# Nanobody substitutions at the interface with a Streptomyces STAS domain protein

The target is a STAS domain-containing protein from Streptomyces.

Target sequence: MSCAPGDDRVRVTLRGELDLVSGNRLRGRLSEALAASASGLDLHLSGLSFCDCAGLSVLMELRRRALSASKTVVIQDPSPAIDRLLHLIGAQDLFSPSCSRPSQMHAAV

Starting nanobody, numbered sequentially along the chain: QLQLVESGGGLVQAGGSMRLSCAASRNIIDYLAGWHRQAPGKQRELVAKILFDEPFYADSVKGRFTISRDNTKNTVYLQMNSLKVEDTAVYYCAALDLSDEKTYWGQGTQVTVSS

Computed backbone of the complex, before any changes:
Amino acid sequence: MSCAPGDDRVRVTLRGELDLVSGNRLRGRLSEALAASASGLDLHLSGLSFCDCAGLSVLMELRRRALSASKTVVIQDPSPAIDRLLHLIGAQDLFSPSCSRPSQMHAAV
Amino acid sequence: QLQLVESGGGLVQAGGSMRLSCAASRNIIDYLAGWHRQAPGKQRELVAKILFDEPFYADSVKGRFTISRDNTKNTVYLQMNSLKVEDTAVYYCAALDLSDEKTYWGQGTQVTVSS
Repeated sequence: MSCAPGDDRVRVTLRGELDLVSGNRLRGRLSEALAASASGLDLHLSGLSFCDCAGLSVLMELRRRALSASKTVVIQDPSPAIDRLLHLIGAQDLFSPSCSRPSQMHAAV
Repeated sequence: QLQLVESGGGLVQAGGSMRLSCAASRNIIDYLAGWHRQAPGKQRELVAKILFDEPFYADSVKGRFTISRDNTKNTVYLQMNSLKVEDTAVYYCAALDLSDEKTYWGQGTQVTVSS
């Protein structure tokens, strides 16, 4: 489910590991997918077995670029790896269908 | 071990501005860095945090406070504008290592906003 309007979204499936090396290889293709979309990206990450800080930075950069173009990035199928990182930083809604509102904050400690 | 040292606190009149600094003993670019505060008789609360270039703010400070960092100096900043008496608190720098989930805290710096 997505809260973004219409059918003008591009579906992206990531599998395996998202880290510094794979993130750098994917950056161009993610940018192309975002540009091809009218309203944003739907990420399917259930096959993502590993994500570290470098991997998270790729997704956060992608989200920032999407928002500057009036688009959204939504995780439709999360993985435990991404959920753990988003929970640690207290931003579980960062990629949510609620239109990426940044109003939720809680202590990381 | 990571050490954090806050500076820049003090006394300021309501409506004024103040900038806090948190100097880290080593590179913290991959840490969730931030500021918490504790007023007398109250629980410590999140003020702002930053991961990479993405800031997050408590609702009570949005539009008035700006978190930033300078990675060449291993320093995190909190610019506080339009200060209110209710902003009076001890402000603590914190950094969370996402790889091992360990949180480091500074000793705190007092900010007092007078009317």

All structures and binding outcomes described here are computed predictions, not measurements.

## CDR2 and CDR3 against the target helices

The first design makes two substitutions in the nanobody, E54->N in CDR2 and L98->D in CDR3. E54 originally rests on target M60, while L98 lies against target C53, L88 and I89. The pair is strongly disfavored by the calculation, so the starting nanobody remains the current lead. No reliable binding pose emerges. Placing a charged aspartate among nonpolar side chains is the likelier cause, although the two effects cannot be separated.

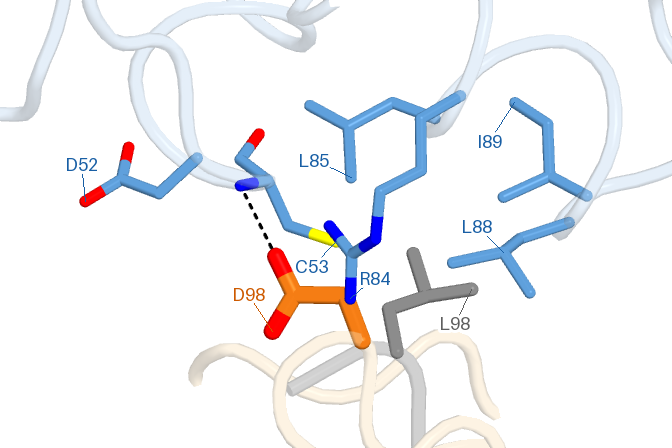
Binder L98->D near target C53, L88 and I89, with the old side chain in gray, the new one in orange and target residues in blue. In every panel, a dashed line is a polar contact in that particular model; the text follows the consensus of the predictions, so the two can differ.

L51->V shortens a CDR2 leucine that touches target M60 and I89. This design ranks worse than the current lead and cannot be placed on the target with confidence. Valine is also hydrophobic, so the loss probably reflects shape: a shorter side chain that branches next to the backbone may not reach both partners.

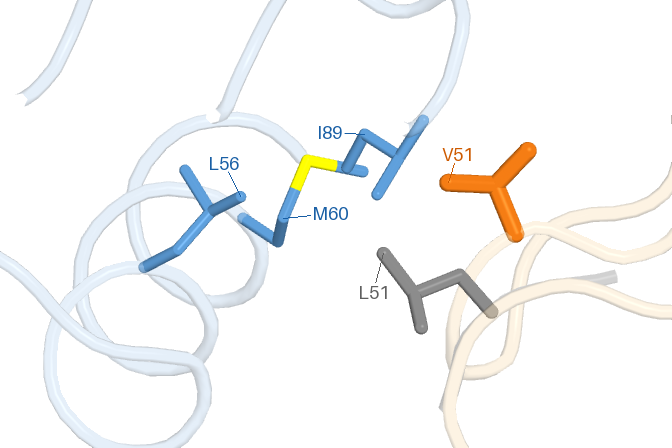
Binder L51->V with target L56, M60 and I89.

A58->S adds a hydroxyl to a CDR2 alanine that only grazes target M105. The ranking is essentially unchanged, and the substitution is not kept. Serine makes the same marginal contact, suggesting that this position lies too far out for a small change in polarity to matter.

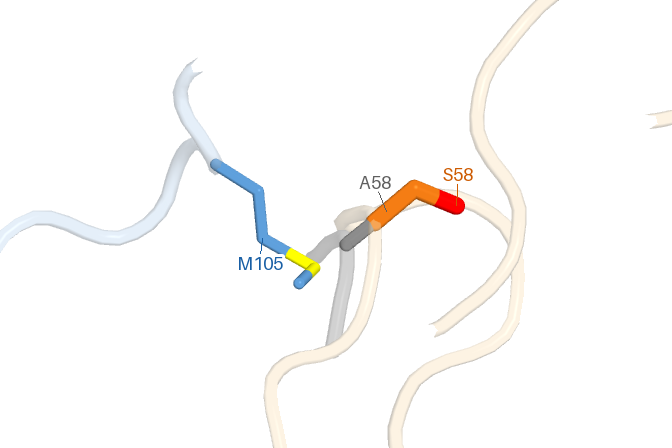
Binder A58->S beside target M105.

## CDR2 around target I89 and M105

The next design combines K49->W and F56->V in CDR2. K49 hydrogen-bonds to the backbone of target I89, and both original residues lean on M105 in a target loop. The design ranks far worse, with no dependable model of the complex. Tryptophan may be too bulky and rigid to reproduce the lysine's bond, and valine offers less packing surface than phenylalanine. Either could account for the loss.

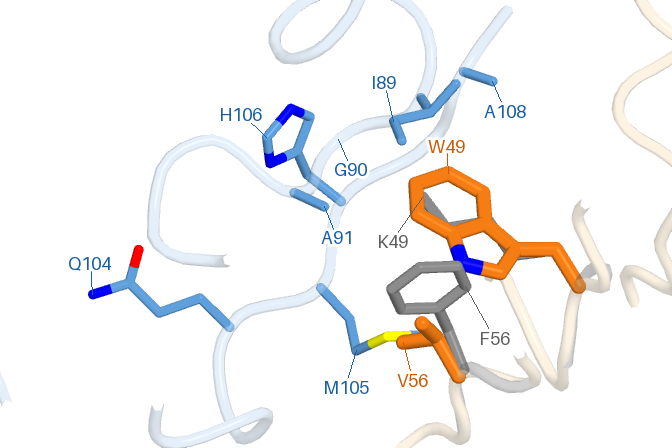
Binder K49->W and F56->V laid onto the current lead's pose, near target I89, A91, M105 and H106.

K49->E and L51->S together alter the binder lysine that bonds to the target I89 backbone and the leucine that contacts target M60 and I89. The calculation heavily disfavors the combination and yields no trustworthy pose. A charged glutamate cannot donate a hydrogen bond to a backbone carbonyl, and serine gives up most of leucine's nonpolar surface, so both substitutions plausibly contribute.

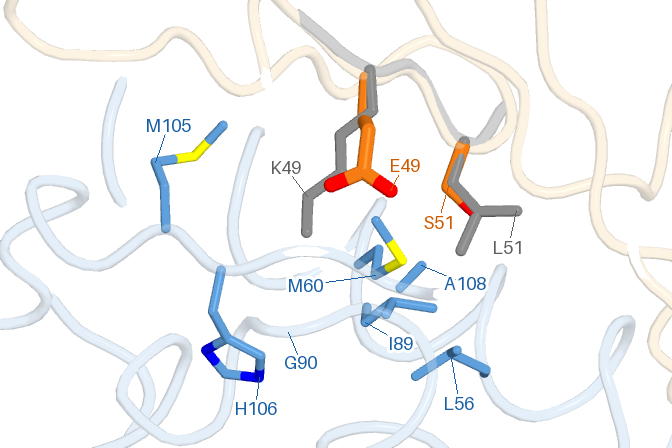
Binder K49->E and L51->S overlaid on the current lead's pose, with target M60, I89 and M105.

## CDR1 and its neighboring loops

A33->V in CDR1 is paired with D53->E in CDR2. Binder A33 has no consistent contact with the target, and binder D53 just brushes target R64. The design ranks better and becomes the current lead, carrying both substitutions forward. V33 still makes no lasting contact, and E53 still only skims the arginine. Elsewhere, binder F52 gains packing on target L56, while framework W105 loses target V109. Valine might adjust the loops from within, or the longer glutamate might approach the positive charge more easily, but the contacts do not settle which matters.

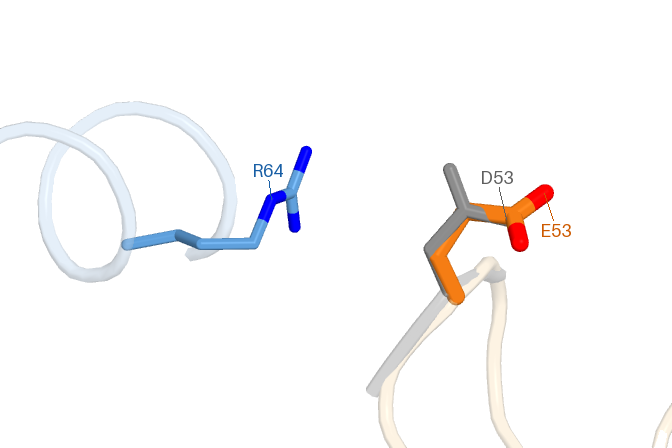
Binder D53->E beside target R64.

The following design introduces D30->M in CDR1 and S99->N in CDR3. D30 sits against target C53, whereas S99 has no regular partner on the target. The calculation favors this design, which takes over as the current lead with both substitutions. In a shifted pose, M30 covers target C53 and A54, and N99 hydrogen-bonds to the backbone of target C53. Binder L46 and F56 lose their packing on target M105. Methionine probably suits the small nonpolar patch better than aspartate, and asparagine can reach farther than serine, though this design does not divide the credit between them.

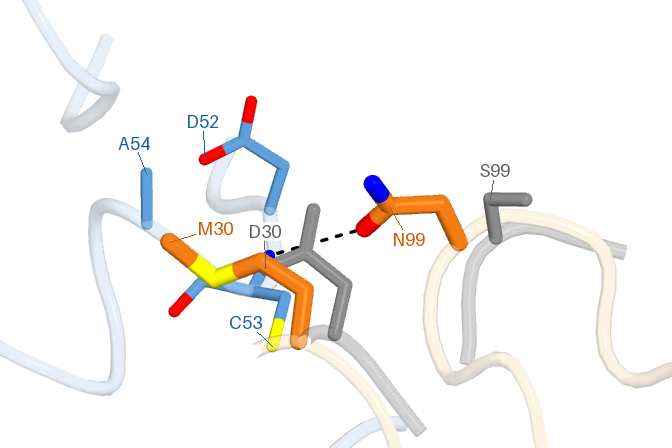
Binder D30->M and S99->N with target D52, C53 and A54.

L32->F in CDR1 and L98->F in CDR3 enlarge two leucines that share target I89. In the current lead, L98 also touches target C53 and L88, and its backbone hydrogen-bonds to target R84. The pair ranks worse. F32 keeps its contact, and F98 extends its packing to target L56 and L85 but lacks the backbone bond. As the pose moves, binder K49 and F56 find new partners, while M30 leaves target C53 and A54 and binder E53 loses a salt bridge that the current lead makes with target R64. The larger rings appear to gain local packing at the expense of the overall fit.

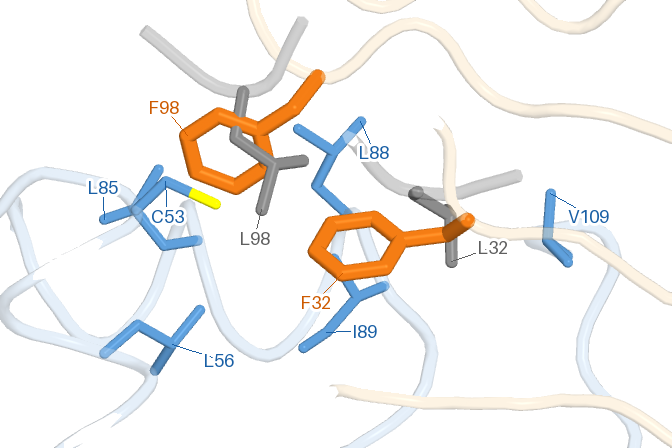
Binder L32->F and L98->F among target C53, L56, L85, L88 and I89.

P55->L replaces a CDR2 proline that makes no sustained contact with the target. The calculation is indifferent to it, and the current lead stands. L55 lightly touches target M105, and binder E53 exchanges its salt bridge with target R64 for packing and a backbone hydrogen bond to the same residue. These small changes may cancel out.

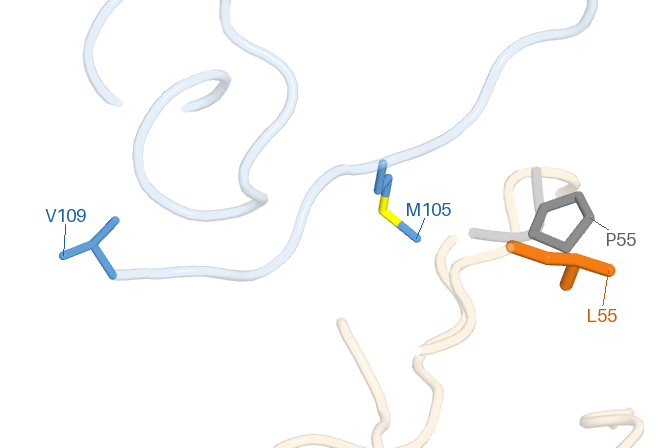
Binder L55 and the proline it replaces, with target M105 and V109.

## CDR1 and CDR3 around target C53

I29->A in CDR1 comes together with L98->I in CDR3. I29 has no stable target contact, while L98 packs against target C53, L88 and I89 and bonds through its backbone to target R84. The design ranks about level with the current lead and is not adopted. A29 likewise has no partner, and I98 retains the three packing contacts in a shifted pose, without the hydrogen bond. Both substitutions could be neutral, or their effects could offset each other.

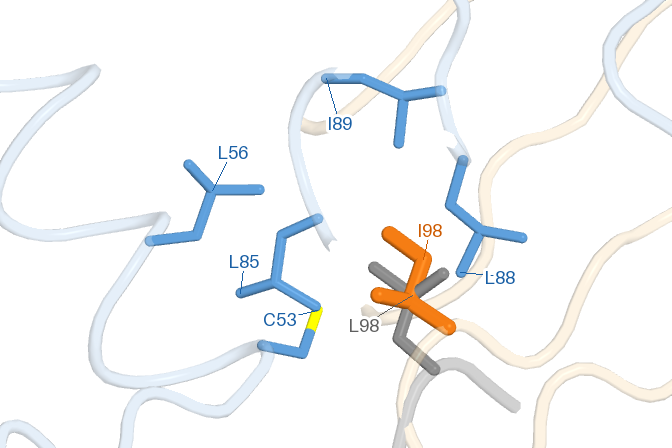
Binder L98->I with target C53, L56, L85, L88 and I89.

L32->I and N99->I place isoleucine at two binder positions, where L32 contacts target I89 and N99 bonds to the target C53 backbone. The result ranks far below the current lead, and its pose is uncertain. An isoleucine side chain cannot make the asparagine's hydrogen bond, which offers one explanation, but altered branching at position 32 may also disturb the packing.

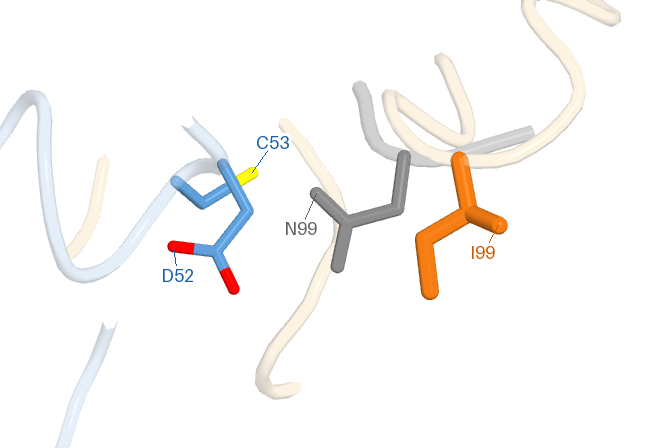
Binder N99->I beside target D52 and C53.

Y31->I changes a CDR1 tyrosine with no persistent contact on the target. It is strongly disfavored by the calculation. I31 does not engage the target either, but the pose shifts and two hydrogen bonds disappear: binder L98 to target R84 and binder N99 to target C53. Binder F56 picks up target L94. The tyrosine may support the loop arrangement that presents CDR3, which would let it shape the interface indirectly.

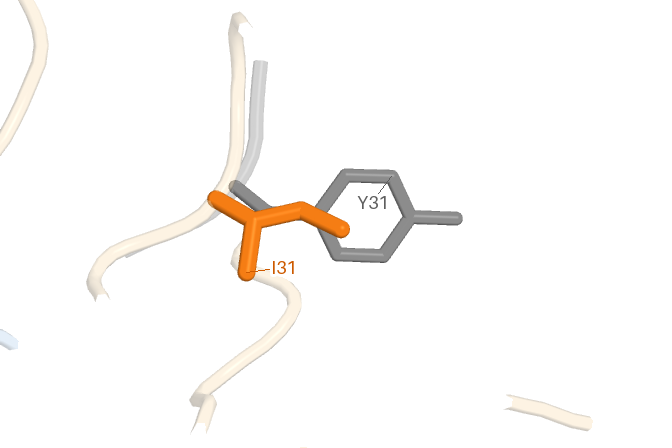
Binder Y31->I, with no target residue close enough to be drawn.

I29->A is next made alone, trimming the CDR1 isoleucine that has no steady partner on the target. This design ranks better, and it is carried forward as the current lead. A29 makes no regular contact, but the pose adjusts and binder F56 regains target M105. The benefit seems indirect, perhaps arising from how CDR1 settles. Because the same substitution brings no gain when combined with L98->I, isoleucine at binder position 98 probably carries a cost.

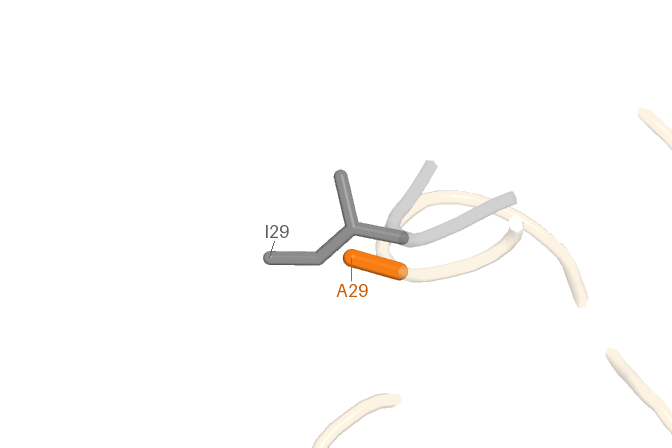
Binder I29->A, with no target residue within drawing range.

## CDR3 along target C53, R84 and L88

E101->F replaces a CDR3 glutamate that forms a salt bridge with target R84 and lies against target L88. The design ranks far worse than the current lead, and no convincing pose is found. Phenylalanine could in principle pack on a leucine, but it has no negative charge to pair with the arginine. The result suggests that the salt bridge matters, though the bulk of the ring may add to the penalty.

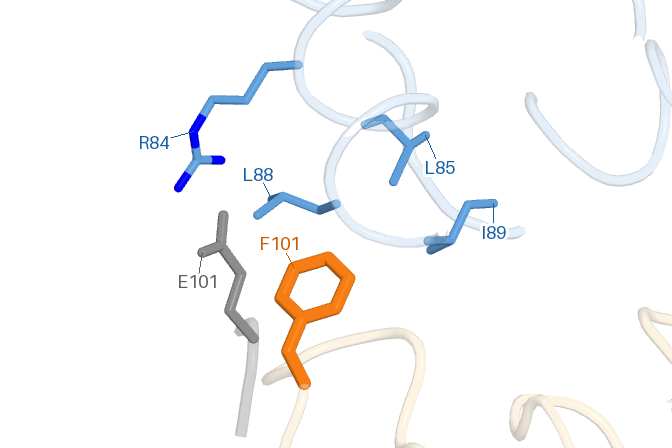
Binder E101->F with target R84, L85, L88 and I89.

N99->M removes the binder amide that hydrogen-bonds to the backbone of target C53. The substitution is disfavored by the calculation. M99 rests on target D52 and C53 without making that bond, and binder M30 loses its contact with target A54. Nonpolar packing here appears to be an incomplete replacement for a directional polar interaction.

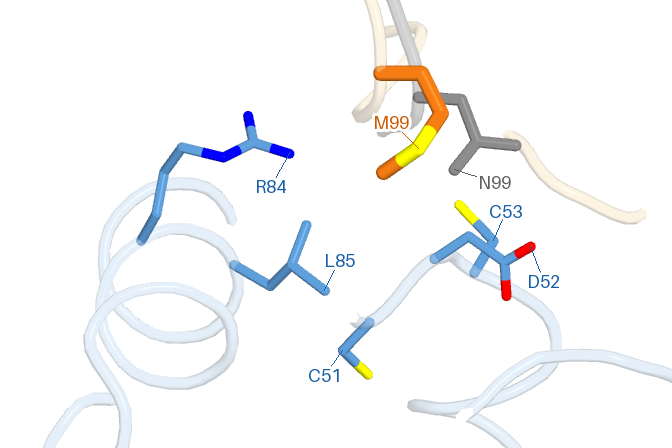
Binder N99->M near target C51, D52, C53, R84 and L85.

F56->L in CDR2 is combined with L98->P in CDR3. F56 touches target A91 and M105, and L98 supplies both the packing on target C53, L88 and I89 and the backbone bond to target R84. This pair ranks much worse, leaving the binding geometry unresolved. Proline restricts the backbone and lacks leucine's reach, so it could well distort CDR3. A contribution from losing the aromatic ring at position 56 cannot be excluded.

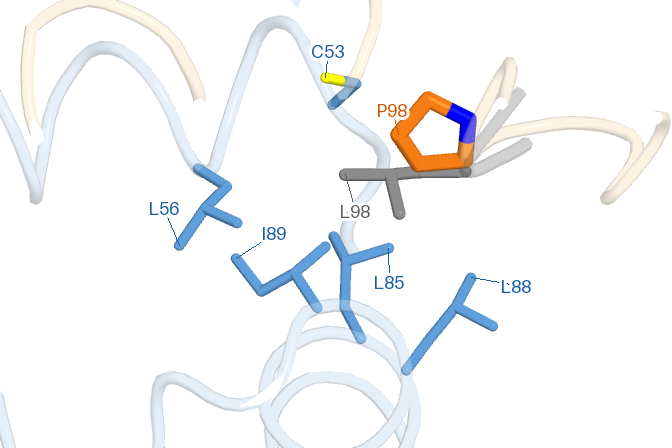
Binder L98->P among target C53, L56, L85, L88 and I89.

N99->A reduces the binder side chain that bonds to target C53 to a methyl group. The calculation strongly disfavors it. A99 has no lasting target contact, and neighboring binder L98 loses both its bond to target R84 and its packing on target L88. Asparagine therefore seems to hold this stretch of CDR3 in place. Methionine at least preserves contact with the target, which may explain its smaller penalty.

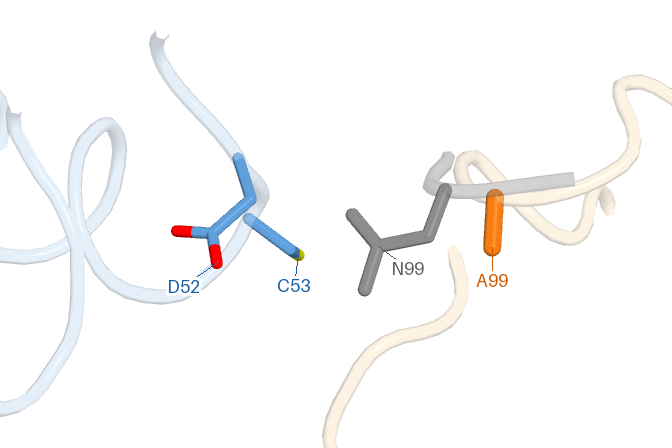
Binder N99->A beside target D52 and C53.

## CDR3 beside target V109

T103->L puts a larger, nonpolar side chain in place of a CDR3 threonine that rests on target V109. The ranking stays about the same, and the current lead is retained. L103 makes no consistent contact with the target, so the threonine's packing at the very end of the target chain probably contributes little.

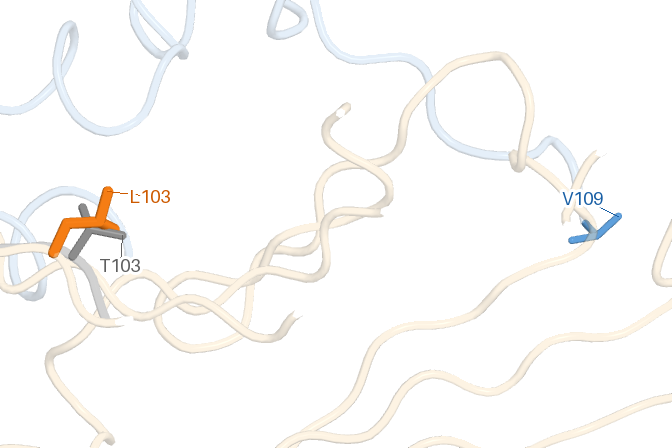
Binder T103->L with target V109.

## The interface as a whole

The best design overall is the one produced by I29->A alone. It carries I29->A, D30->M, A33->V, D53->E and S99->N relative to the starting nanobody, ranks far better than that start, and has a confidently predicted interface.

Best design: QLQLVESGGGLVQAGGSMRLSCAASRNIAMYLVGWHRQAPGKQRELVAKILFEEPFYADSVKGRFTISRDNTKNTVYLQMNSLKVEDTAVYYCAALDLNDEKTYWGQGTQVTVSS

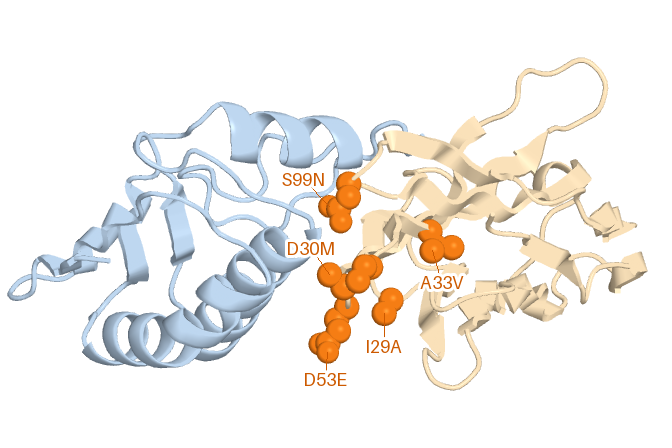
The whole final complex, with the target in pale blue, the binder in pale orange and side chains that differ from the start as orange spheres.

The predictions favor a binder that covers the target's nonpolar helical surface with closely fitted hydrophobic side chains. Binder L32, L51 and L98 converge on target I89, binder F52 spans target C53, L56, S57 and M60, and binder M30 covers target C53 and A54. Binder F56 extends the packing to target A91 and M105. Shape appears to matter along with hydrophobicity: leucine is preferred over valine at binder position 51, and no design that replaces L98 ranks better, although each also carries a second substitution.

Around this core, the predictions favor hydrogen-bonding side chains facing the target backbone and acidic ones facing its arginines. Binder N99 bonds to target C53, and binder K49 to target I89 and H106. Binder E101, E53 and E54 form salt bridges with target R84, R64 and R63, respectively. Single substitutions support the importance of N99 and E101, whereas the evidence for the others comes from paired changes. Away from direct contact, CDR1 ranks better with alanine than isoleucine at position 29, and with tyrosine than isoleucine at 31. Binder positions 55, 58 and 103 each tolerate the one replacement tried.

The changes to avoid, according to the predictions, are those that remove the polar interactions of binder N99 or E101, shorten L51 or replace Y31 with isoleucine. Paired substitutions also argue against replacing binder K49, putting aspartate or proline at position 98, or enlarging both L32 and L98 to aromatic rings.